Side-chain replacements in a minibinder against MraZ

The binder covered a mostly helical surface of MraZ, a transcriptional regulator from Alphaproteobacteria. Exposed nonpolar side chains formed the core of the site, bordered by loops carrying both acidic and basic residues. All structures and outcomes described here were predicted, not measured, and real binding may differ.

Target sequence: MALFLSTYVNKVDKKGRVSVPAPFRTSLGHVTGGGPVELIVFRSLQANALDACSIDFLEQLSLALDNPDMPEDLRDTIETTVFGGSVRLQIDPEGRIIIPEPYLEFAGIGESISFVGRRKTFQLWDPAAFAAHEAQSRDVARANNISLSTVLARTSALARGAS

Starting binder, 69 residues: SRQADEEDELFLFLLAAYVLQIHQAQADGILTPEQAQAKLDAVERSLERNARKSAARKAREAAERGEPQ

The predicted pose of the binder on its target:
């Protein structure tokens, strides 16, 4: 399974061309077994940002959609926006992709892109928009007393109670 | 299996995202409270069915390995 960590910022040229961070290219190549490196891009369902993933991730998503317990409205939304609205982009020998203008416009992306690791996938954000989103997430975590130590303590308590 | 567990995780993630979309649609006036509740009730039934199937799958996999229930 590909693993995407950290945040990288790269410049976008006037044609929508941008370098994919080397660690993300490595993670994508690991899944493809060393063949031509590509990625799938679609509009995020939850933010004005783009989601990016390997074809293998889309295959897993397709299996999840085959679950008969999936609400039909949800299945239709994902099929339309993720599968019907995705584009397969080739990573050129210099490690760059060209992002089509409608995707850049949706995400409000101008001269720079933040590549944000999300474990199984990554996202493409306008850097200022991501900074604001990240700050808000920290404020929410603080307001709700969410920290790694708090999560680990709760997990340990649940494990003891479940025993 | 890890593959089946990963599929369950993705299913649950998609349902959680759907719940947020239902609440947003209600707040935006796209759904009436009754329409939103009907969709949330459907989500609850989907969760219950999936949980039952997941538990049955895990029990079968444990039996195939010879593990006690």
């Amino acid at each position: 399974m590909a693993l995407f960590l950290s945040t990288y910022v790269n410049k976008v040229d006037k044609k929508g061309r941008v370098s994919v961070p080397a660690p993300f290219r490595t993670s994508l190549g690991h899944v493809t077994g060393g063949g031509p490196v590509e990625l799938i891009v679609f509009r995020s369902l939850q933010a004005n940002a783009l989601d990016a993933c390997s074809i293998d991730f889309l295959e897993q998503l397709s299996l999840a959609l085959d679950n008969p317990d999936m609400p039909e409205d949800l299945r239709d939304t994902i099929e339309t926006t993720v599968f019907g609205g995705s584009v397969r982009l080739q990573i050129d020998p210099e490690g760059r992709i060209i992002i089509p203008e409608p995707y850049l416009e949706f995400a409000g992306i101008g001269e720079s892109i933040s590549f944000v690791g999300r474990r199984k996938t990554f996202q493409l954000w306008d850097p200022a928009a991501f900074a604001a989103h990240e700050a808000q997430s920290r404020d929410v975590a603080r307001a709700n007393n969410i920290s790694l130590s708090t999560v680990l303590a709760r997990t340990s308590a649940l494990a003891r109670g479940a025993s | 299996s890890r593959q089946a567990d990963e599929e369950d995780e993705l299913f649950l993630f998609l349902l959680a995202a759907y719940v947020l979309q239902i609440h947003q649609a209600q707040a935006d006036g796209i759904l009436t409270p009754e329409q939103a509740q009907a969709k949330l009730d459907a989500v609850e039934r989907s969760l219950e069915r999936n949980a039952r199937k997941s538990a049955a799958r895990k029990a079968r996999e444990a039996a195939e390995r010879g593990e006690p229930q």

The binder's first helix laid L10, F11, L14, L15 and Y18 against the target between Q60 and I78. Its second helix added mostly polar contacts with target N67, D69 and D73. Each candidate was made from, and compared with, the template, meaning the best design up to that point.

1. Given L15V, the candidate was expected to roughly equal the template in binding MraZ. Leucine had rested on target P71, whereas the shorter valine only grazed P71 and L74. Close packing here seemed to matter little, and the template kept its leucine.

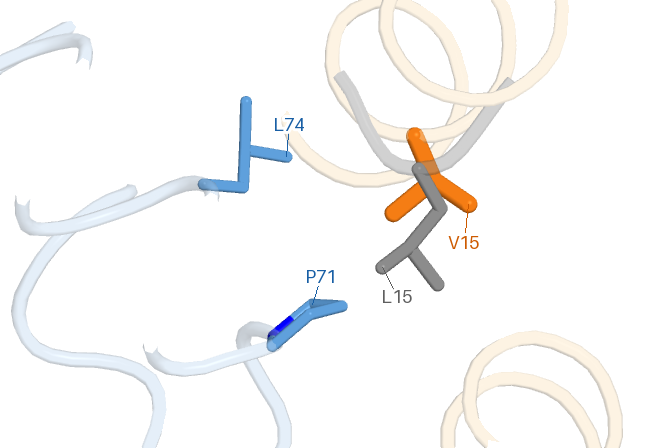
L15V beside target P71 and L74, with the old side chain in gray, the new one in orange and target residues in blue. Here and below, any dashes link polar atoms that lie close in one sampled model; the description keeps to bonds found in a majority of the models.

2. With F11Y/L14M/R49Y, the binder was predicted to bind less tightly. F11 had lain against target N67, D69 and M70, L14 against target L61 and I78, and R49 had formed a salt bridge with target D69. The candidate could not be placed reliably, and no single replacement could be blamed.

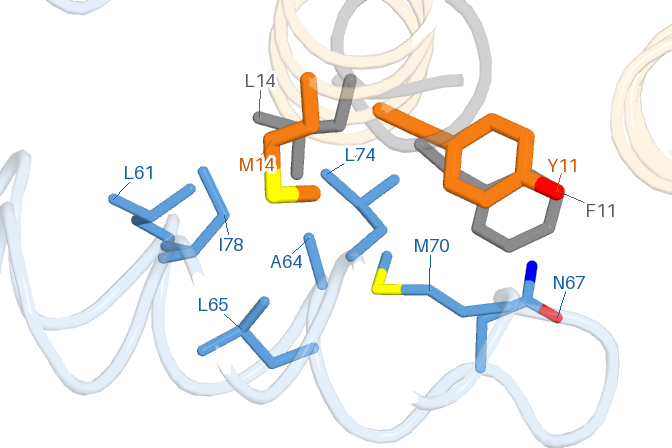
L14M and F11Y among target L61, N67, M70 and I78.

3. As a result of F11N/N50Y, predicted affinity was lost. The replacements removed the ring that covered target N67, D69 and M70 and the amide that hydrogen-bonded to N67. Either could have loosened the hold on this loop, but the new pose was too uncertain to tell.

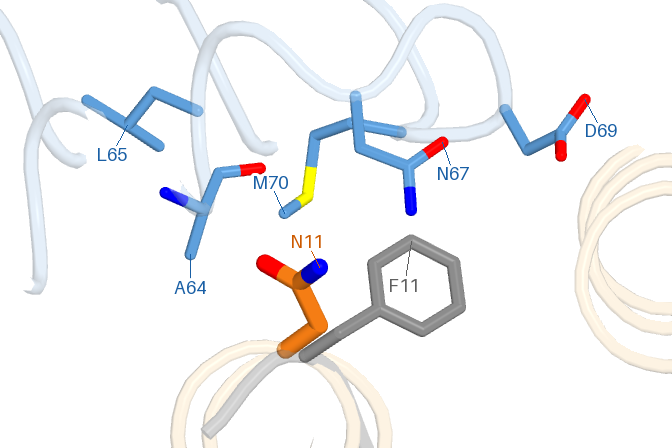
F11N, laid onto the template's pose, near target N67, D69 and M70.

4. Given L10Q, the candidate was expected to fall short of the template in binding. Leucine had fitted against Q60, L61 and A64 on a target helix. No dependable pose emerged, but a polar amide probably suited this largely nonpolar patch poorly.

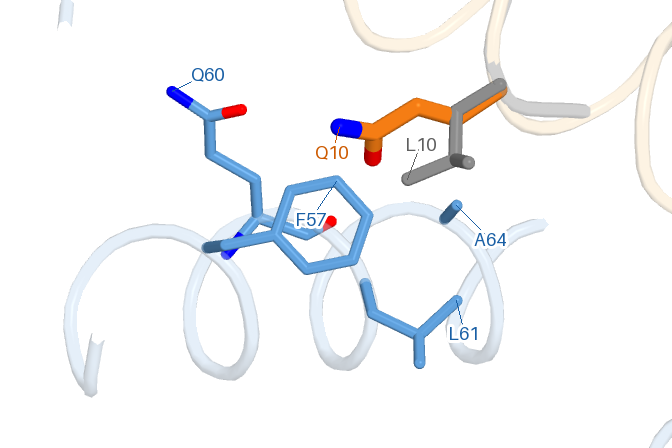
L10Q, laid onto the template's pose, near target F57, Q60, L61 and A64.

5. With F11I/L15D/Q21Y, the modelled binder bound less tightly. In the template, F11 and L15 had covered the target loop from N67 to P71, while Q21 only brushed target L45 and T77. Losing the ring or putting a charge beside the proline may have hurt, though the new contacts could not be established.

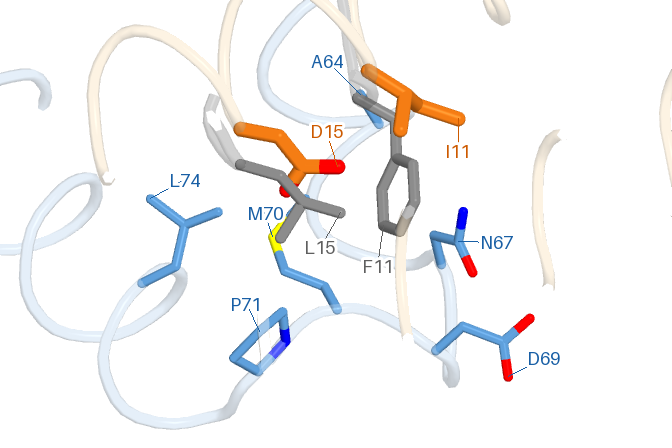
F11I and L15D beside target N67, D69, M70 and P71.

6. As a result of E6Y/F13E, a great deal of predicted affinity was gained. Y6 lay against target M1, Q60 and K120, which glutamate had hardly reached. F13 had lacked a steady partner, whereas E13 formed salt bridges with target R119 and K120, matching an acid to a basic patch. Binder Q3 also gained a hydrogen bond to target Q60, and L14 reached target M70. The replacements shared the credit, and this candidate became the template.

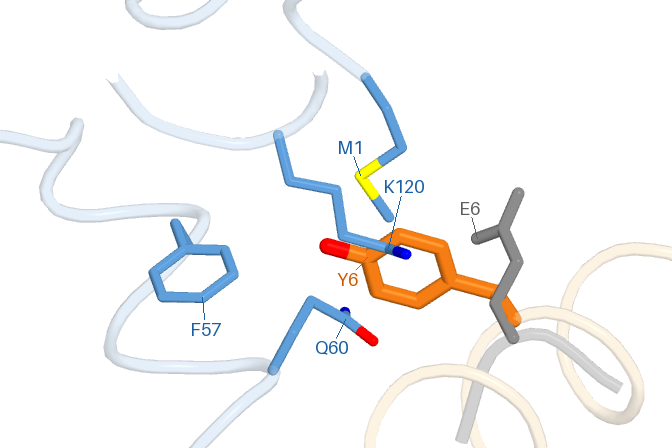
E6Y among target M1, F57, Q60 and K120.

7. Given R49S, the candidate was expected to surpass the template in binding. A salt bridge to target D69 gave way to a hydrogen bond from serine, and binder N50 gained a backbone hydrogen bond to the same residue. The smaller side chain may have let the second helix settle against the loop. R49S was carried forward.

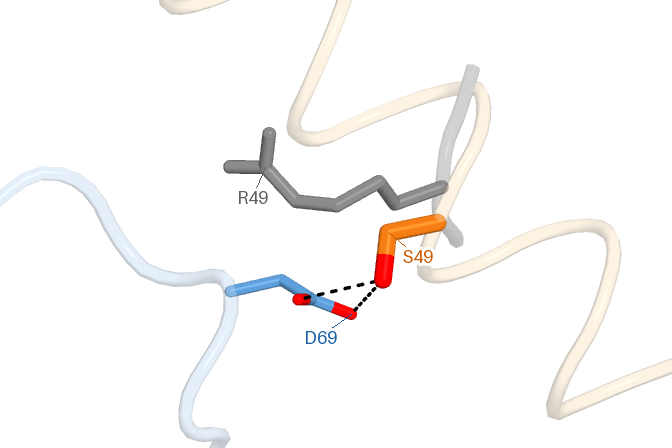
R49S beside target D69.

8. With E9W, the binder was predicted to hold the target less tightly. Glutamate had formed salt bridges with target R119 and K120. Tryptophan touched both but offered no countercharge, and binder E13 lost its bridge to K120 as well. This patch apparently valued charge pairing over bulk.

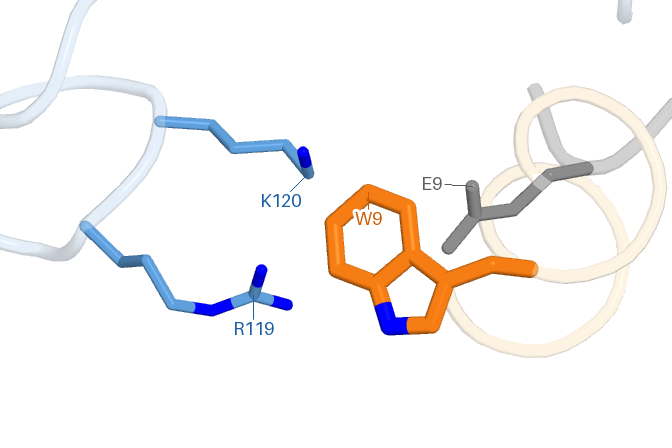
E9W beside target R119 and K120.

9. As a result of Y6M/L14K/L15F, much of the computed affinity was lost. Y6 had contacted target M1, Q60 and K120, L15 target P71, and L14 the nonpolar cluster of target L61, M70 and I78. A lysine facing that cluster was a plausible cause, although it was not tested alone and no trustworthy pose was found.

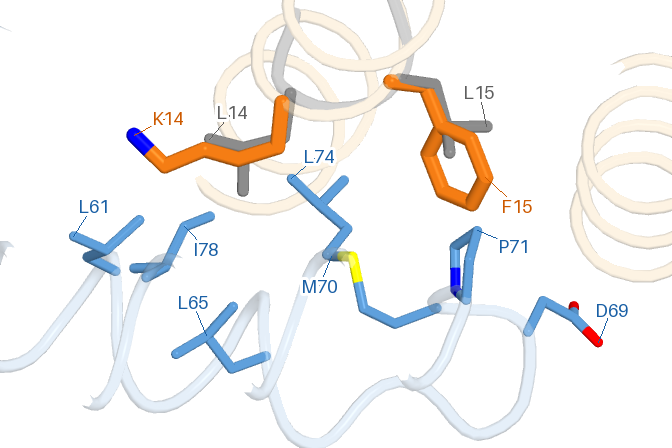
L14K and L15F, laid onto the template's pose, near target L61, M70, P71 and I78.

10. Given Q3M/E13Y/Y18R, the candidate was expected to bind far more weakly than the template. It gave up the side chains that had hydrogen-bonded to target Q60, paired with target R119 and K120, and covered target P71, D73 and L74. Its placement was uncertain, so the cost could not be traced to one region.

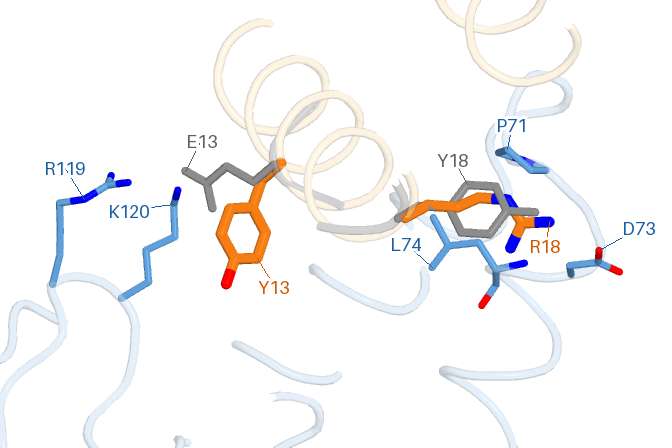
Y18R and E13Y, laid onto the template's pose, near target P71, D73, L74, R119 and K120.

11. With Y6D, the binder appeared in the model to bind less tightly. The short aspartate only grazed target Q60, where tyrosine had spanned target M1, Q60 and K120. Binder Q3 also lost its hydrogen bond to Q60, and binder E9 its salt bridge to K120, suggesting that the effect spread along the helix.

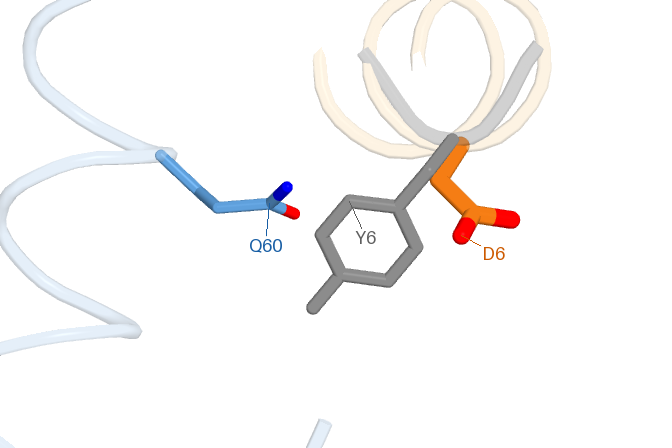
Y6D beside target Q60, with the old binder laid onto the new pose.

12. As a result of Y6E/L15M/A17L, predicted affinity was essentially neither gained nor lost. E6 scarcely reached target Q60, and the hydrogen bond from binder Q3 disappeared. M15 kept the contact with target P71, while L17 sat more fully against target Q46 than alanine had. Gains and losses may have cancelled, and the template stood.

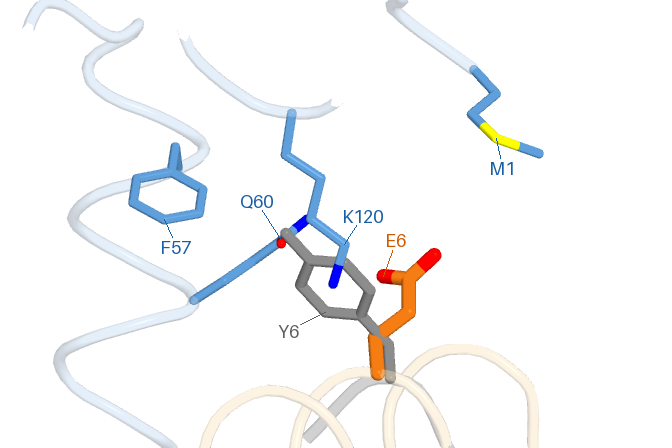
Y6E among target M1, F57, Q60 and K120.

13. Given Y6E/E7L/L15M, the candidate was expected to bind about as well as the template, and it was not adopted. E6 hydrogen-bonded to target Q60, L7 extended a contact with target L63 to Q60 and A64, and M15 stayed on target P71. The additions perhaps offset the missing ring, the lost bond from binder Q3, and the lost contact between L14 and target M70.

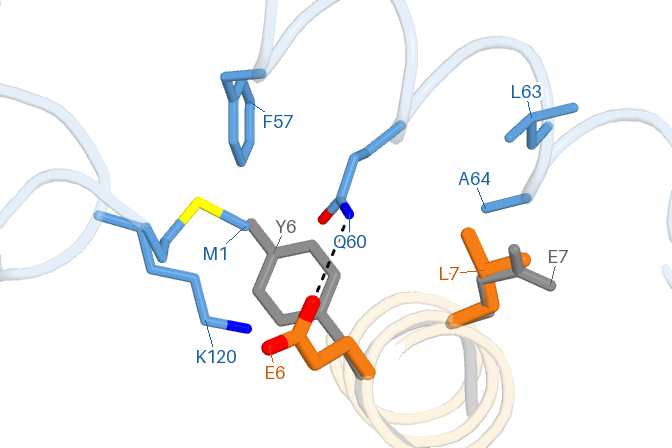
Y6E and E7L near target M1, Q60, L63, A64 and K120.

14. With A17K/N50Q, the binder was predicted to bind less tightly. Lysine, like alanine, hardly touched target Q46. Q50 kept the hydrogen bond to target N67 but lost the backbone bond to target D69, and binder E7 came away from target L63. The longer amide may have fitted the loop less well.

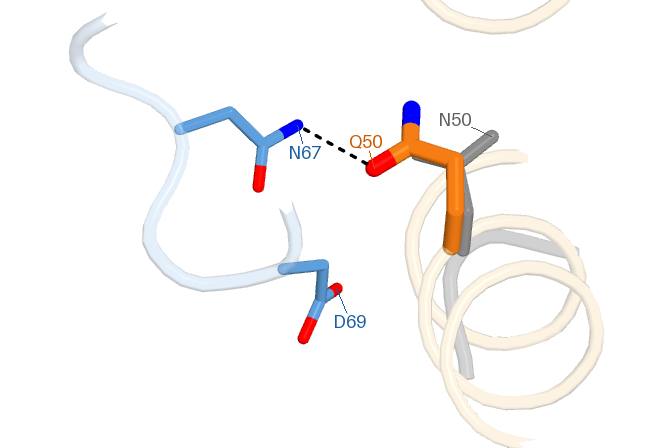
N50Q beside target N67 and D69, with the old binder laid onto the new pose.

15. As a result of E13D/N50L, modelled affinity was lost. D13 still paired with target R119 and K120, but L50 made no lasting contact where asparagine had bonded to target N67 and D69. Packing of L14 against target M70 and of S46 against target D69 also lapsed. The contacts pointed toward position 50, without clearing the shorter acid.

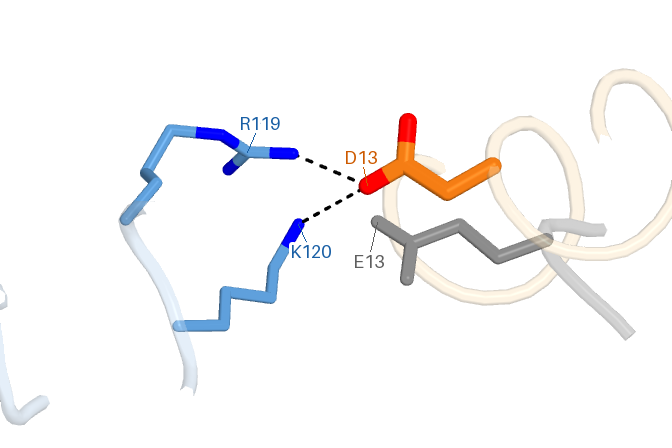
E13D beside target R119 and K120.

16. Given Y6R/S54A, the candidate was expected to trail the template in binding. Arginine only skimmed target M1 and Q60 and no longer touched target K120, whose like charge may have repelled it. Binder position 54 had no steady contact before or after, making Y6R the likelier cause.

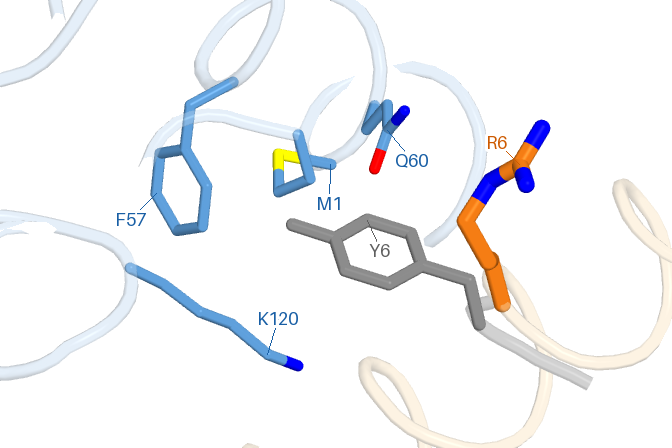
Y6R among target M1, F57, Q60 and K120.

17. With F11N, the binder was predicted to bind far less tightly. Asparagine made only glancing contact with target A64, N67 and M70, where the ring had lain across the loop. Binder E7, L14 and S46 lost packing too, and new contacts from A42 to target P71 and S49 to target D69 did not compensate. The large nonpolar ring appeared to anchor its surroundings.

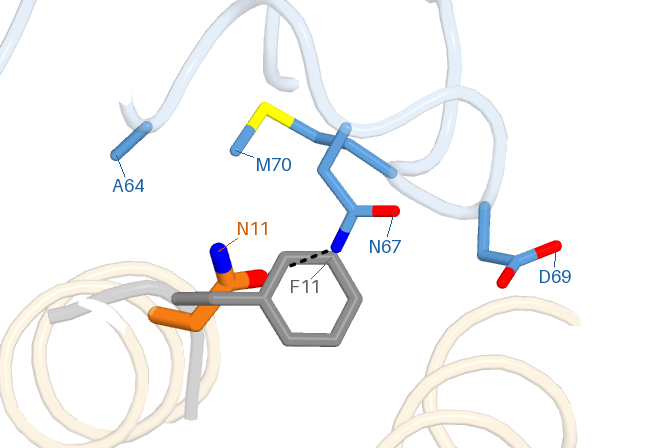
F11N among target A64, N67, D69 and M70.

18. As a result of L15M/Q21L/A42E, predicted affinity was gained. M15 remained on target P71 and was joined there by E42, where alanine had made no steady contact. L21 settled against target L45, a nonpolar partner that glutamine had only brushed. Binder L10 traded target L61 for K120. Broader coverage plausibly explained the gain, though no replacement was isolated, and all three entered the template.

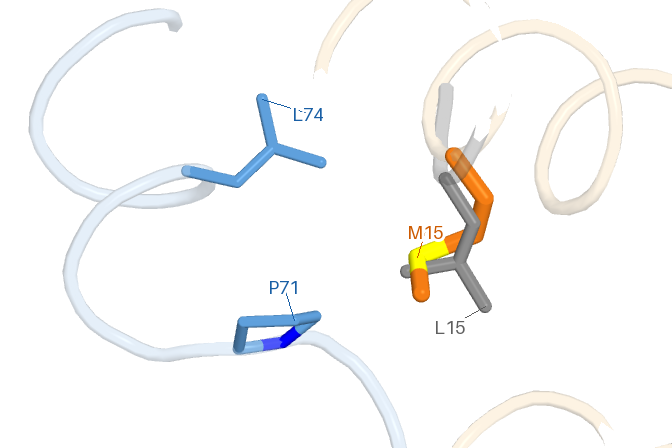
L15M beside target P71 and L74.

19. Given L20S, the candidate was expected to roughly match the template in binding. Serine formed a hydrogen bond to target Q46, which leucine had hardly touched. A bond at the rim may have offered little over bonding to water, and the replacement was not kept.

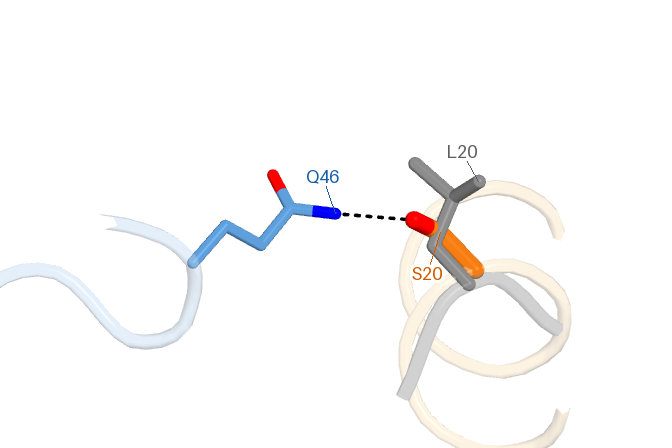
L20S beside target Q46.

Candidate 18 was the best design overall, carrying E6Y/F13E/L15M/Q21L/A42E/R49S. It was predicted to bind far better than the starting binder, and its interface was modelled with confidence.

Final sequence: SRQADYEDELFLELMAAYVLLIHQAQADGILTPEQAQAKLDEVERSLESNARKSAARKAREAAERGEPQ

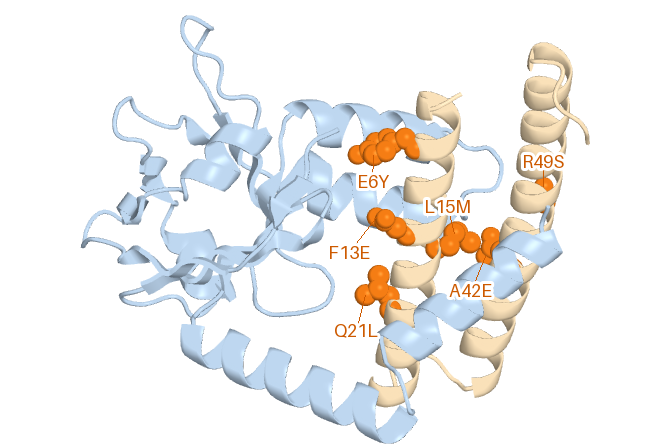
The final complex, with the target in pale blue, the binder in pale orange and side chains that differ from the start as orange spheres.

The predictions favored a nonpolar face on the binder's first helix, with L10 against target F57, Q60 and A64, and F11 across target N67, D69 and M70. L14 and Y18 continued this face, though they were only ever replaced alongside other residues. Position 15 accepted leucine, valine or methionine near target P71, and the favored combination added L21 against target L45 and E42 against P71.

Around that face, the predictions favored acids at binder positions 9 and 13, opposite target R119 and K120. Tyrosine suited position 6, where glutamate kept pace in the company of other replacements. On the second helix, the small polar side chains of S46, S49 and N50 bonded to the target loop at N67 and D69, while K39 and K53, never varied, paired with target D73 and D69.

The clearest things to avoid in the binder were polar amides at positions 10 and 11, tryptophan in place of the acid at 9, aspartate at 6 and arginine at 49. Evidence from combined replacements also argued, less firmly, against a positive charge at 6, 14 or 18 and against giving up N50.